Q: The target is a YtkA-like domain-containing protein from Gloeobacterales, possibly one domain of a longer protein: MKPTQIATALLLSAMLVFPGFAYGKPKHGGQVVAVQGHQFELVVEPEAKGTHLDLFISDPSDKPVTTATVKMQVIGPDGQRTVLPLKYGGGHYTVVLPGAAKGEYKVVTLATVSGKKLNSRFNFNL
The starting binder is a minibinder of 64 residues: QRRLNLSEAEARREAERYLEWFQENFDRVPDREVEYIVDILEYEQAGDERGLVEAVEALAELLA

In silico complex, binder last:
Amino acid sequence: MKPTQIATALLLSAMLVFPGFAYGKPKHGGQVVAVQGHQFELVVEPEAKGTHLDLFISDPSDKPVTTATVKMQVIGPDGQRTVLPLKYGGGHYTVVLPGAAKGEYKVVTLATVSGKKLNSRFNFNL
Amino acid sequence: QRRLNLSEAEARREAERYLEWFQENFDRVPDREVEYIVDILEYEQAGDERGLVEAVEALAELLA
């Protein structure tokens, strides 16, 4: 029993034939992923003093989730990792990511919804 | 010579175990391990079973 190597270059995108099958359309112009019946939508808004990361969460009945505890890890293009709590306001969870380095950012989230822990994964470019 | 030849079902169970660990230790997971968690979540979200097996096996190897 046990575990081996990384072969990330072999991501056979044929299994990604479903991207047009994504659960629900974006309601706010962001990226949408589904996790255990919940929809997570991330909207990224770059601004002069930082990048706003807005996370919208809906439950399986398509109702806004307003009571979650939300944290996020953001890995920047230089590999720097920032752990950020998000606060609810204005219909979504939000935080400002300081800095504006250009490149690919990777995001993992942890939303705790009534004791249920949900992870979602996004990436964006600046 | 070690060989990780997980079935898709085994890899999914291992992924669940790693994700639970990540959830419990969210603020303390080392940088290298977070990158594998990112990959696991990406492949799960895409329905990419082969990628999931590979990512789980890679993380298991890192932690061995």
């Amino acid at each position: 029993m046990k575990p081996t190597q990384i072969a990330t270059a072999l991501l056979l995108s044929a299994m990604l034939v479903f991207p047009g099958f994504a659960y629900g359309k974006p309601k706010h112009g962001g990226q949408v992923v589904a996790v255990q019946g919940h929809q997570f939508e991330l909207v990224v808004e770059p601004e002069a003093k930082g990048t706003h990361l807005d996370l919208f969460i809906s439950d399986p009945s398509d109702k806004p989730v307003t009571t979650a505890t939300v944290k996020m890890q953001v890995i920047g293009p230089d590999g720097q990792r920032t752990v950020l709590p998000l606060k609810y306001g204005g219909g979504h969870y939000t935080v400002v990511l300081p800095g504006a380095a250009k490149g690919e950012y990777k995001v993992v989230t942890l939303a705790t919804v009534s004791g249920k822990k949900l992870n979602s994964r996004f990436n964006f470019n600046l | 010579q070690r060989r990780l030849n997980l079935s898709e079902a085994e890899a999914r169970r291992e992924a669940e175990r790693y994700l639970e660990w990540f959830q419990e230790n969210f603020d303390r997971v080392p940088d290298r391990e977070v990158e594998y968690i990112v990959d696991i979540l990406e492949y799960e979200q895409a329905g990419d079973e082969r990628g999931l097996v590979e990512a789980v096996e890679a993380l298991a190897e890192l932690l061995a």
Where do the two meet?

A: On the target, mostly along strands: Lys71 to Gln73, Ile75, Arg81, Val83, Lys106 to Leu110 and Lys117 to Arg121, plus Ala34 to Gln36 near one edge. The surface mixes greasy residues with positively charged ones. The binder covers it with the end of helix 1 (Phe22, Gln23), a loop (Phe26 to Val29) and helix 2 (Asp31 to Gln45). Poses and outcomes here are all computed, not measured: each verdict reflects how favorably a structure prediction model judges that variant's interface.

Q: Take three changes to the starting design: phenylalanine 26 to serine in the loop, and glutamate 57 to asparagine and glutamate 61 to leucine in helix 3. Would they help or hurt the interaction with the target?

A: Hurt, by prediction. In the parent, the binder's Phe26 lies against target residues Lys71, Met72, Gln73, Val83, Thr109 and Leu110, while Glu57 and Glu61 have no steady contact. The candidate gets no reliable pose, so its new contacts can't be read. Serine is small and polar, so losing the ring's greasy surface is a likely reason, though the changes came together.

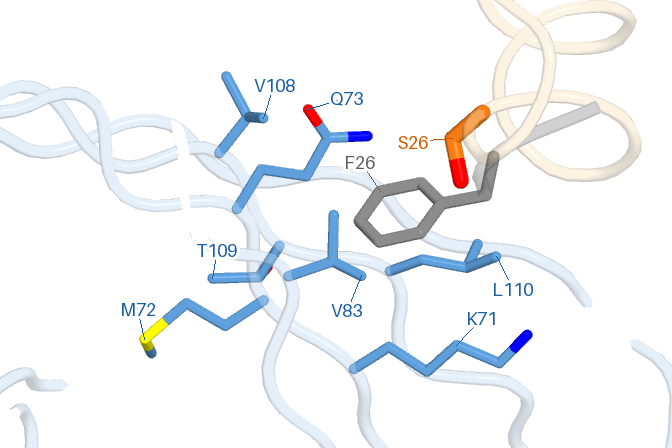
Close-up of phenylalanine 26 to serine, old side chain gray and new one orange, with target residues including Met72, Gln73 and Leu110 in blue. The close-ups each come from a single predicted structure, whose polar contacts are dashed; a bond that most other predictions lack is treated as absent in the text.

Q: The parent is still the starting design. Describe the change in predicted affinity from phenylalanine 22 to methionine, at the end of helix 1, together with phenylalanine 26 to methionine.

A: Predicted affinity falls. Phe22 rests on the target's Val108 and Asn119, and Phe26 covers the wider patch from Lys71 to Leu110. Methionine is greasy but not aromatic, so flat ring contacts may be what is missed. The model offers no trustworthy placement to check that, and the two changes can't be separated.

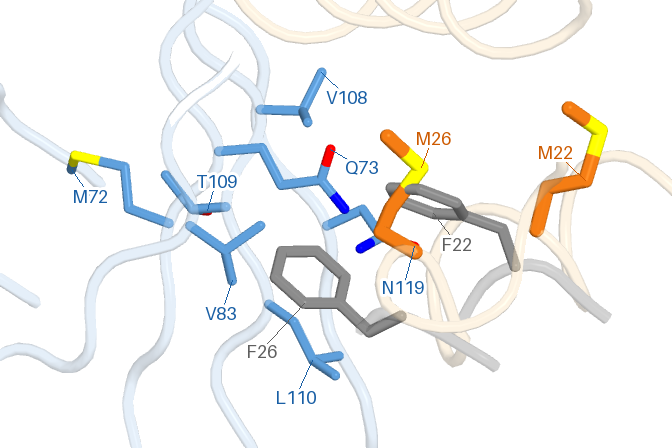
Close-up of phenylalanine 22 and phenylalanine 26 to methionine, with target residues including Val108, Leu110 and Asn119.

Q: Now one change alone, on the same parent: leucine 41 to glutamine, in helix 2. Rate it as positive, negative or null for affinity.

A: Negative, most likely. Leu41 of the binder sits against the target's Val108, Asn119 and Arg121. Glutamine is polar, so it probably gives up greasy contact with Val108. How the new side chain would sit remains unclear, because the predicted pose is unreliable.

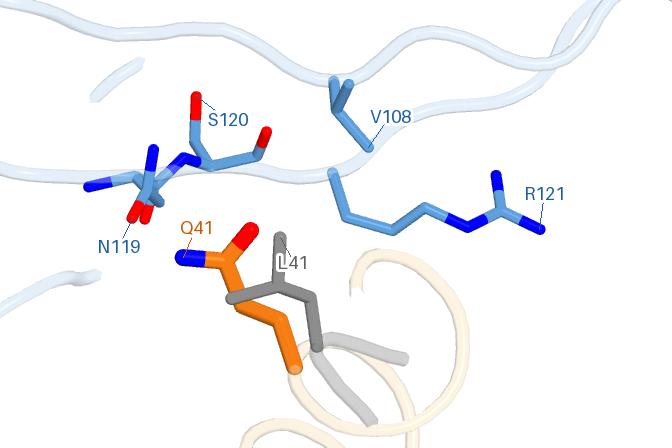
Close-up of leucine 41 to glutamine, with the target's Val108, Asn119, Ser120 and Arg121.

Q: Same parent, three changes: phenylalanine 26 to glutamine, valine 34 to tryptophan and leucine 41 to tryptophan. Is this candidate predicted to strengthen or weaken binding to the target?

A: Predicted to weaken it. Glutamine at 26 replaces a ring with a polar chain. In helix 2, Val34 touches the target's Gln73 and Arg81, and Leu41 touches Val108, Asn119 and Arg121; tryptophan is much bulkier than either and may not fit. With no dependable pose, the blame can't be divided.

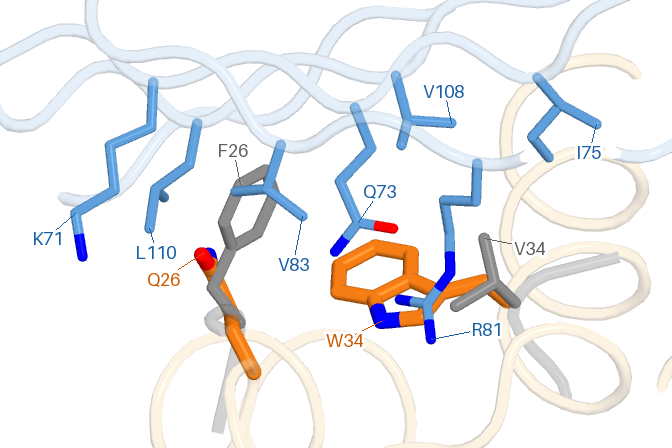
Close-up of phenylalanine 26 to glutamine and valine 34 to tryptophan, with target residues including Gln73, Arg81 and Val108.

Q: Still on the starting design, aspartate 31 to proline, where helix 2 begins. Would that help or hurt the interaction?

A: Help, according to the model. Asp31 forms a salt bridge with the target's Arg81; Pro31 gives that up and rests against the same arginine. The pose shifts, bringing the binder's Val34 and Glu35 onto Ile75 and Val38 onto Lys106, while Gln23 loses a hydrogen bond to the backbone of Lys117. Proline's rigidity may suit the start of a helix. The change is carried forward.

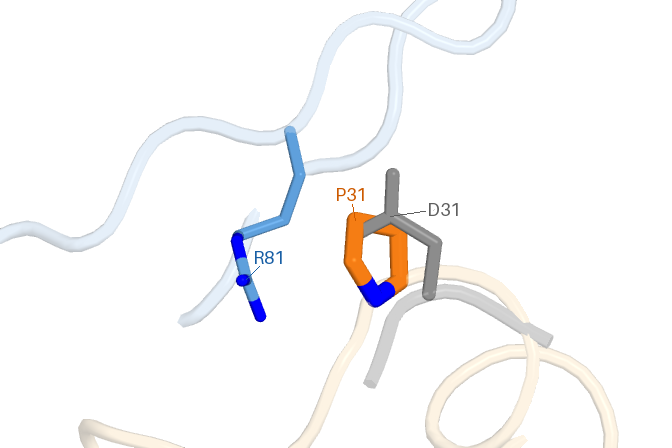
Close-up of aspartate 31 to proline, with the target's Arg81.

Q: With Pro31 in the parent, describe the change in predicted affinity from glutamate 8 to arginine in helix 1, plus valine 38 to methionine and glutamine 45 to glutamate in helix 2.

A: Predicted affinity rises. Residue 8 has no steady contact before or after. Val38 touches the target's Lys106, Val108 and Arg121; Met38 also reaches Ile75 and Val107, as a longer greasy side chain plausibly would. Glu45 loses Gln45's hydrogen bond to the backbone of Arg121 and only grazes the target. Glu42 also loses its salt bridge with Arg121, so the gain isn't uniform, and no single change can claim it. All three stay.

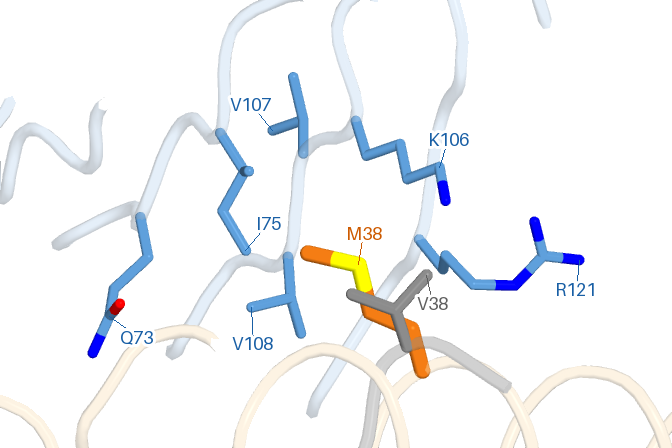
Close-up of valine 38 to methionine, with target residues including Ile75, Lys106, Val107 and Arg121.

Q: On that new parent, leucine 41 to glutamine comes back, now with glutamate 44 to alanine, also in helix 2. Rate the pair as positive, negative or null for affinity.

A: Positive, most likely. In this parent Leu41 touches only the target's Asn119, no longer Val108, so there is less greasy contact to lose. Gln41's side chain instead hydrogen-bonds to the backbone of Asn119, a plausible benefit of its polarity. Residue 44 has no steady contact either way, but its share is untested. Both changes are kept.

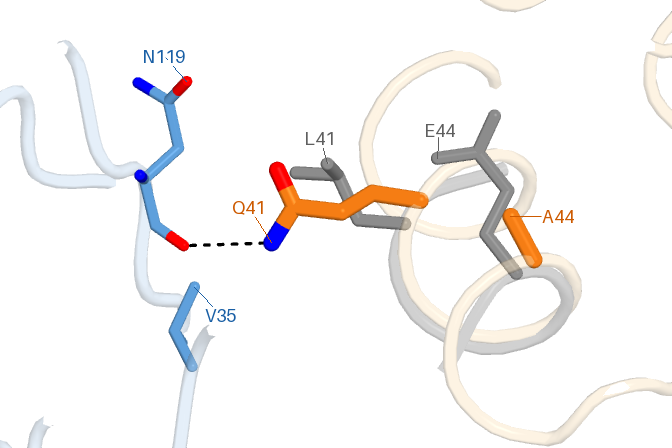
Close-up of leucine 41 to glutamine and glutamate 44 to alanine, with the target's Val35 and Asn119.

Q: Next, phenylalanine 22 to tryptophan, phenylalanine 26 to alanine and glutamate 42 to lysine, on the updated parent. Is the candidate predicted to strengthen or weaken binding?

A: Predicted to weaken it, by a wide margin. Phe26 still covers the patch from the target's Lys71 to Leu110, and Glu42 again has its salt bridge with Arg121. Lysine would put positive charge beside positive charge, a likely problem, while alanine removes the ring at 26. The model finds no firm pose, so tryptophan 22 can't be judged separately.

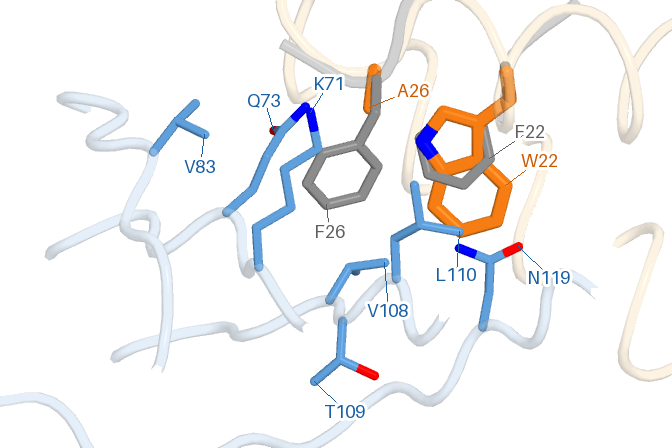
Close-up of phenylalanine 22 to tryptophan and phenylalanine 26 to alanine, with target residues including Gln73, Val108 and Asn119.

Q: The parent is unchanged. Would phenylalanine 26 to methionine with glutamate 45 to aspartate help or hurt?

A: Hurt, and badly, in the prediction. This time there is a pose to read. Met26 keeps much of the patch but loses the target's Thr109, and its backbone hydrogen bond moves from Gln73 to Arg81. Asp45 gains a hydrogen bond to Gln36. Elsewhere, Asp27 loses its salt bridge with Lys71, and Gln23 its hydrogen bond to the backbone of Lys117. Those losses probably outweigh the gain, though neither change is isolated.

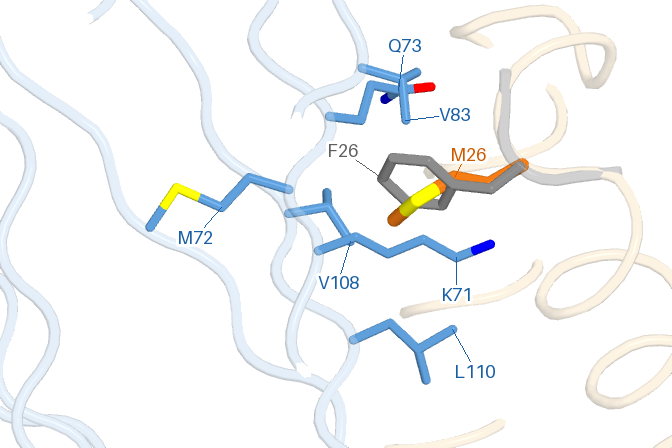
Close-up of phenylalanine 26 to methionine, with target residues including Lys71, Gln73, Val83 and Leu110.

Q: On the same parent, leucine 19 to arginine in helix 1, phenylalanine 26 to tyrosine in the loop and leucine 52 to methionine in helix 3. Describe the change in predicted affinity.

A: Predicted affinity rises. Tyr26 keeps the aromatic contacts and the backbone hydrogen bond to the target's Gln73, and its side chain adds hydrogen bonds to the backbones of Gln73 and Val108. The added hydroxyl is a plausible source of the gain. Arg19 only grazes Lys117 and Asn119, and residue 52 has no steady contact, but neither is tested alone. All three changes join the parent.

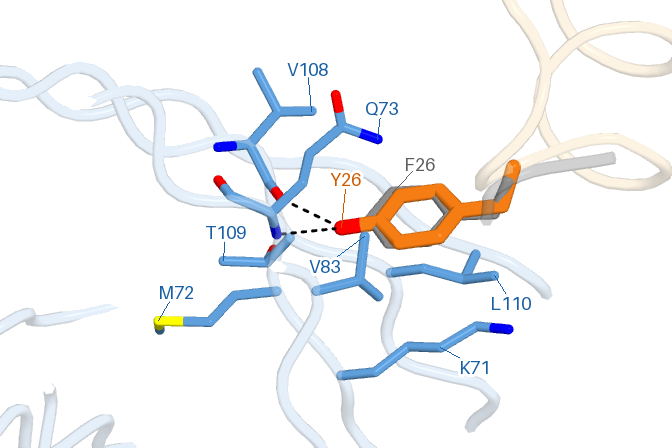
Close-up of phenylalanine 26 to tyrosine, with target residues including Lys71, Gln73, Val108 and Leu110.

Q: From there, tyrosine 26 to phenylalanine, proline 31 to alanine and valine 34 to proline. Rate the set as positive, negative or null for affinity.

A: Negative, most likely, and strongly so. Phe26 still covers the patch but loses every hydrogen bond Tyr26 made, a likely part of the cost. Ala31 touches the target's Ile75 and Arg81 more lightly than Pro31 does, and Pro34 has only faint contact with Gln73 and Val108. Glu45 also loses its hydrogen bond to the backbone of Gln36. The three effects remain entangled.

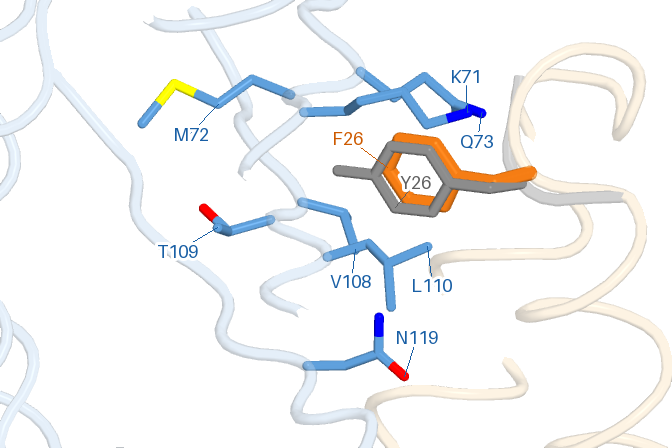
Close-up of tyrosine 26 to phenylalanine, with target residues including Gln73, Val108 and Thr109.

Q: Keep that parent and try glutamine 23 to leucine in helix 1, tyrosine 26 to phenylalanine, and glutamine 41 to glutamate. Is the candidate predicted to strengthen or weaken binding?

A: Predicted to weaken it greatly. Gln23 touches the target's Leu110, Lys117 and Asn119 and hydrogen-bonds to Asn119 and to the backbone of Lys117. Leu23 keeps only the contact with Lys117, since its side chain can't hydrogen-bond. Phe26 drops the tyrosine's side-chain hydrogen bonds, and Glu41 still reaches Asn119. Arg19 gains hydrogen bonds, but Glu35 loses its salt bridge with Arg121. The share of each change is unknown.

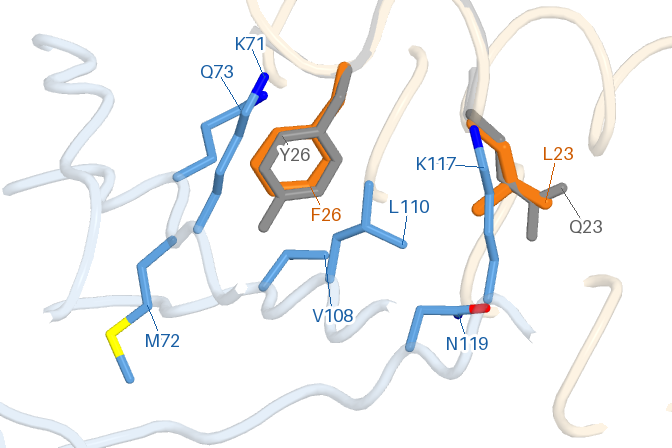
Close-up of glutamine 23 to leucine and tyrosine 26 to phenylalanine, with target residues including Leu110, Lys117 and Asn119.

Q: Would three glutamines, replacing valine 29 in the loop and valine 34 and methionine 38 in helix 2, help or hurt the same parent?

A: Hurt, with a large predicted drop. Val29 contributes a backbone hydrogen bond to the target's Arg81. Val34 sits on Val108, and Met38 spans Val108, Asn119, Ser120 and Arg121. Polar side chains probably suit the greasy part of that surface poorly. The pose is too uncertain to show which replacement matters most.

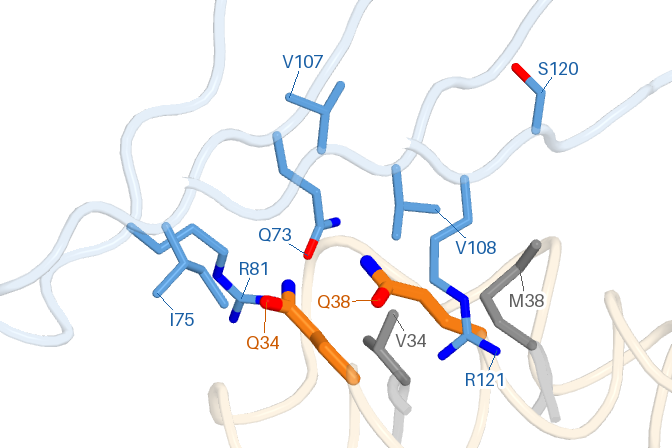
Close-up of valine 34 and methionine 38 to glutamine, with target residues including Ile75, Val108 and Arg121.

Q: Describe the change in predicted affinity from tyrosine 26 to isoleucine, aspartate 39 to leucine and glutamate 42 to aspartate, again on that parent.

A: Predicted affinity falls steeply. Isoleucine has neither the ring nor the hydroxyl of Tyr26. Asp39 and Glu42, both in helix 2, each form a salt bridge with the target's Arg121; leucine removes one of those charges, while aspartate keeps the other on a shorter side chain. Lost charge pairing is a likely factor, but no dependable pose emerges to weigh it against the loss at 26.

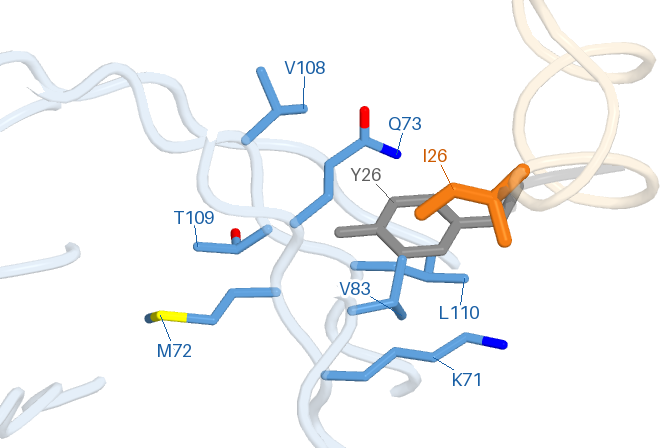
Close-up of tyrosine 26 to isoleucine, with target residues including Met72, Gln73, Val83 and Thr109.

Q: One change alone this time: tyrosine 26 to tryptophan. Positive, negative or null for affinity?

A: Null, most likely. Trp26 stays on the target's Lys71, Met72, Gln73, Thr109 and Leu110 and keeps the backbone hydrogen bond to Gln73. It loses contact with Val83 and the side-chain hydrogen bonds to the backbones of Gln73 and Val108. Its larger aromatic surface may make up the difference. The parent keeps Tyr26.

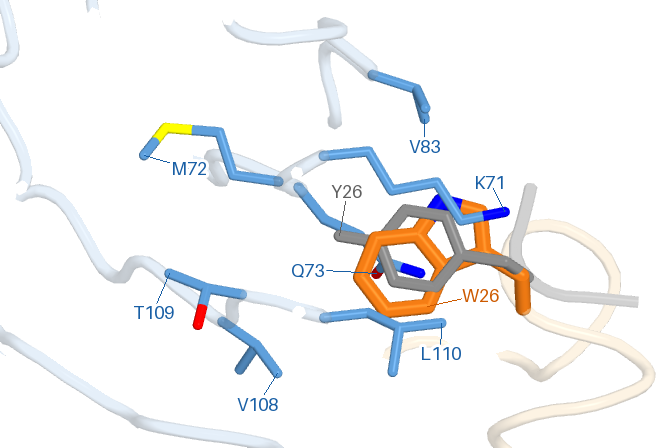
Close-up of tyrosine 26 to tryptophan, with target residues including Lys71, Gln73, Val83 and Val108.

Q: Glutamine 23 to leucine again, now with glutamate 45 to tryptophan near the far end of the interface in helix 2. Is that predicted to strengthen or weaken binding?

A: Predicted to weaken it, by a lot. Leucine can't replace Gln23's side-chain hydrogen bonds to the target's Asn119 and the backbone of Lys117. Tryptophan likewise gives up the negative charge of Glu45, whose side chain hydrogen-bonds to the backbone of Gln36. Polar contacts are probably being lost at both ends, though the modelled pose is too unsure to confirm it.

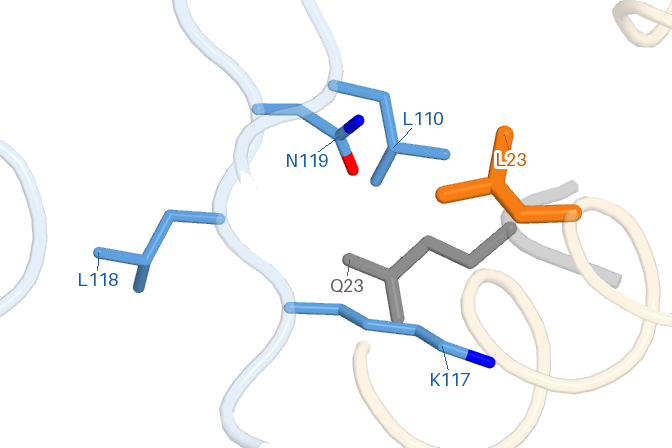
Close-up of glutamine 23 to leucine, with the target's Leu110, Lys117, Leu118 and Asn119.

Q: With the parent as before, would tyrosine 26 to histidine, methionine 38 to leucine and glutamate 45 to lysine help or hurt?

A: Hurt, and severely, as modelled. Histidine is aromatic but smaller than tyrosine, so it may cover less of the patch around the target's Gln73. Leu38 stays greasy but replaces a longer side chain, and Lys45 reverses a charge. No settled pose is available, so the result can't be pinned on any one of them.

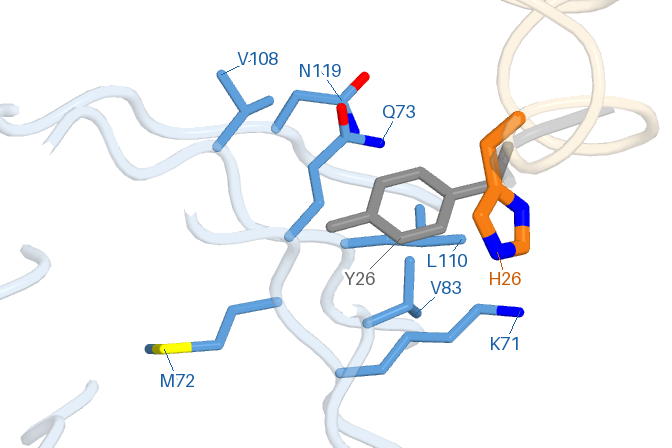
Close-up of tyrosine 26 to histidine, with target residues including Met72, Gln73, Leu110 and Asn119.

Q: What if two starting residues return: proline 31 to aspartate and glutamine 41 to leucine? Describe the change in predicted affinity.

A: Predicted affinity drops sharply. Pro31 rests on the target's Ile75 and Arg81. Aspartate could in principle pair with Arg81, as in the starting design, but that doesn't rescue this candidate. Leucine can't make Gln41's side-chain hydrogen bond to the backbone of Asn119, a plausible part of the loss. The pose is unresolved, and the two reversions aren't separated.

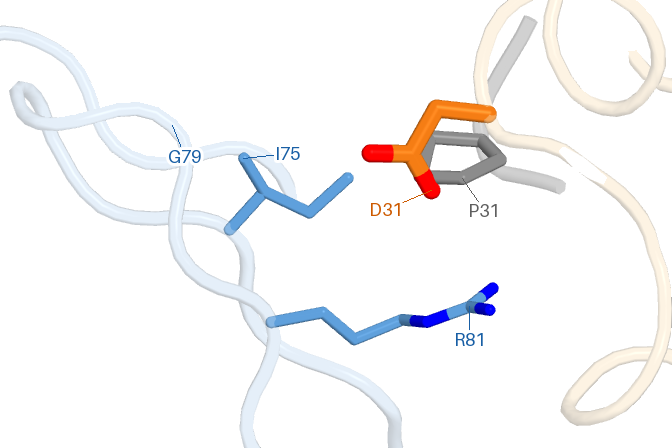
Close-up of proline 31 to aspartate, with the target's Ile75, Gly79 and Arg81.

Q: Lastly, glutamine 23 to threonine, proline 30 to tyrosine in the loop, and valine 34 to tyrosine. Positive, negative or null?

A: Negative, most likely, and by a large margin. Threonine is polar but shorter than glutamine, so it may not reach the target's Asn119 and Lys117 as Gln23 does. Pro30 only brushes Arg81, while Val34 sits on Val108, where tyrosine is far bulkier. Without a clear pose, their separate effects stay unknown.

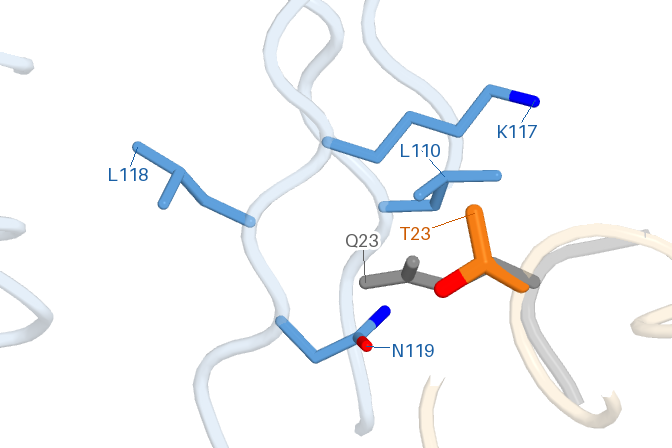
Close-up of glutamine 23 to threonine, with the target's Leu110, Lys117, Leu118 and Asn119.

Q: Which design is the overall best, and how does it compare with the start?

A: The parent that has stood since tyrosine 26 arrived. It also carries arginine 8, arginine 19, proline 31, methionine 38, glutamine 41, alanine 44, glutamate 45 and methionine 52. Its predicted binding is far stronger than the starting design's, and its modelled interface is confident. Whether it binds in reality is unknown. Its sequence: QRRLNLSRAEARREAERYREWFQENYDRVPPREVEYIMDIQEYAEAGDERGMVEAVEALAELLA

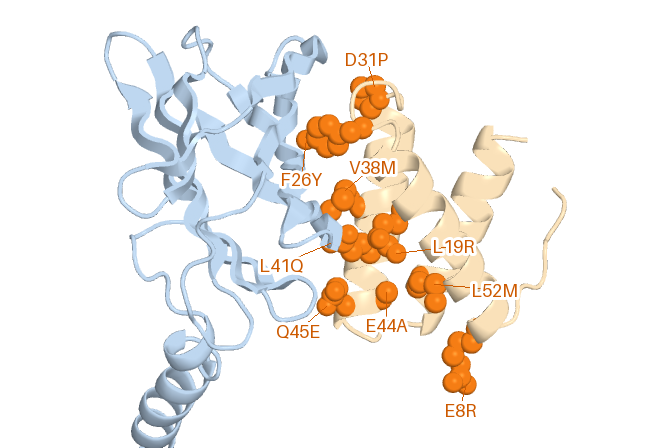
The whole final complex, target pale blue and binder pale orange, with side chains that differ from the start shown as orange spheres.

Q: So what does this target want from a binder?

A: The predictions favor a large aromatic residue at 26, over the target's Lys71 to Gln73 and Thr109 to Leu110. Tyrosine and tryptophan come out about level there; serine, glutamine, alanine, methionine, isoleucine and histidine all appear in losing candidates, though always alongside other changes. At 23 they favor glutamine, long and polar enough to hydrogen-bond at Lys117 and Asn119; leucine and threonine fare badly, again in combinations.

In helix 2, proline at 31 is the best-supported choice, since it helps on its own. Compact, greasy valine at 34 and long, greasy methionine at 38 suit the surface around Val108, and their replacements all sit in losing sets. Position 41 depends on its surroundings: glutamine alone hurts the starting design, yet is part of a gain once the pose has shifted.

Acids at 35, 39 and 42 face the target's Arg121, so negative charge is worth keeping there, and glutamate at 45 reaches the backbone of Gln36. What the predictions advise against is shrinking or removing the ring at 26, trading glutamine 23 for a greasy side chain, crowding position 34, and placing positive charge near Arg121. Most of these warnings rest on grouped changes, so single changes would be the way to test them.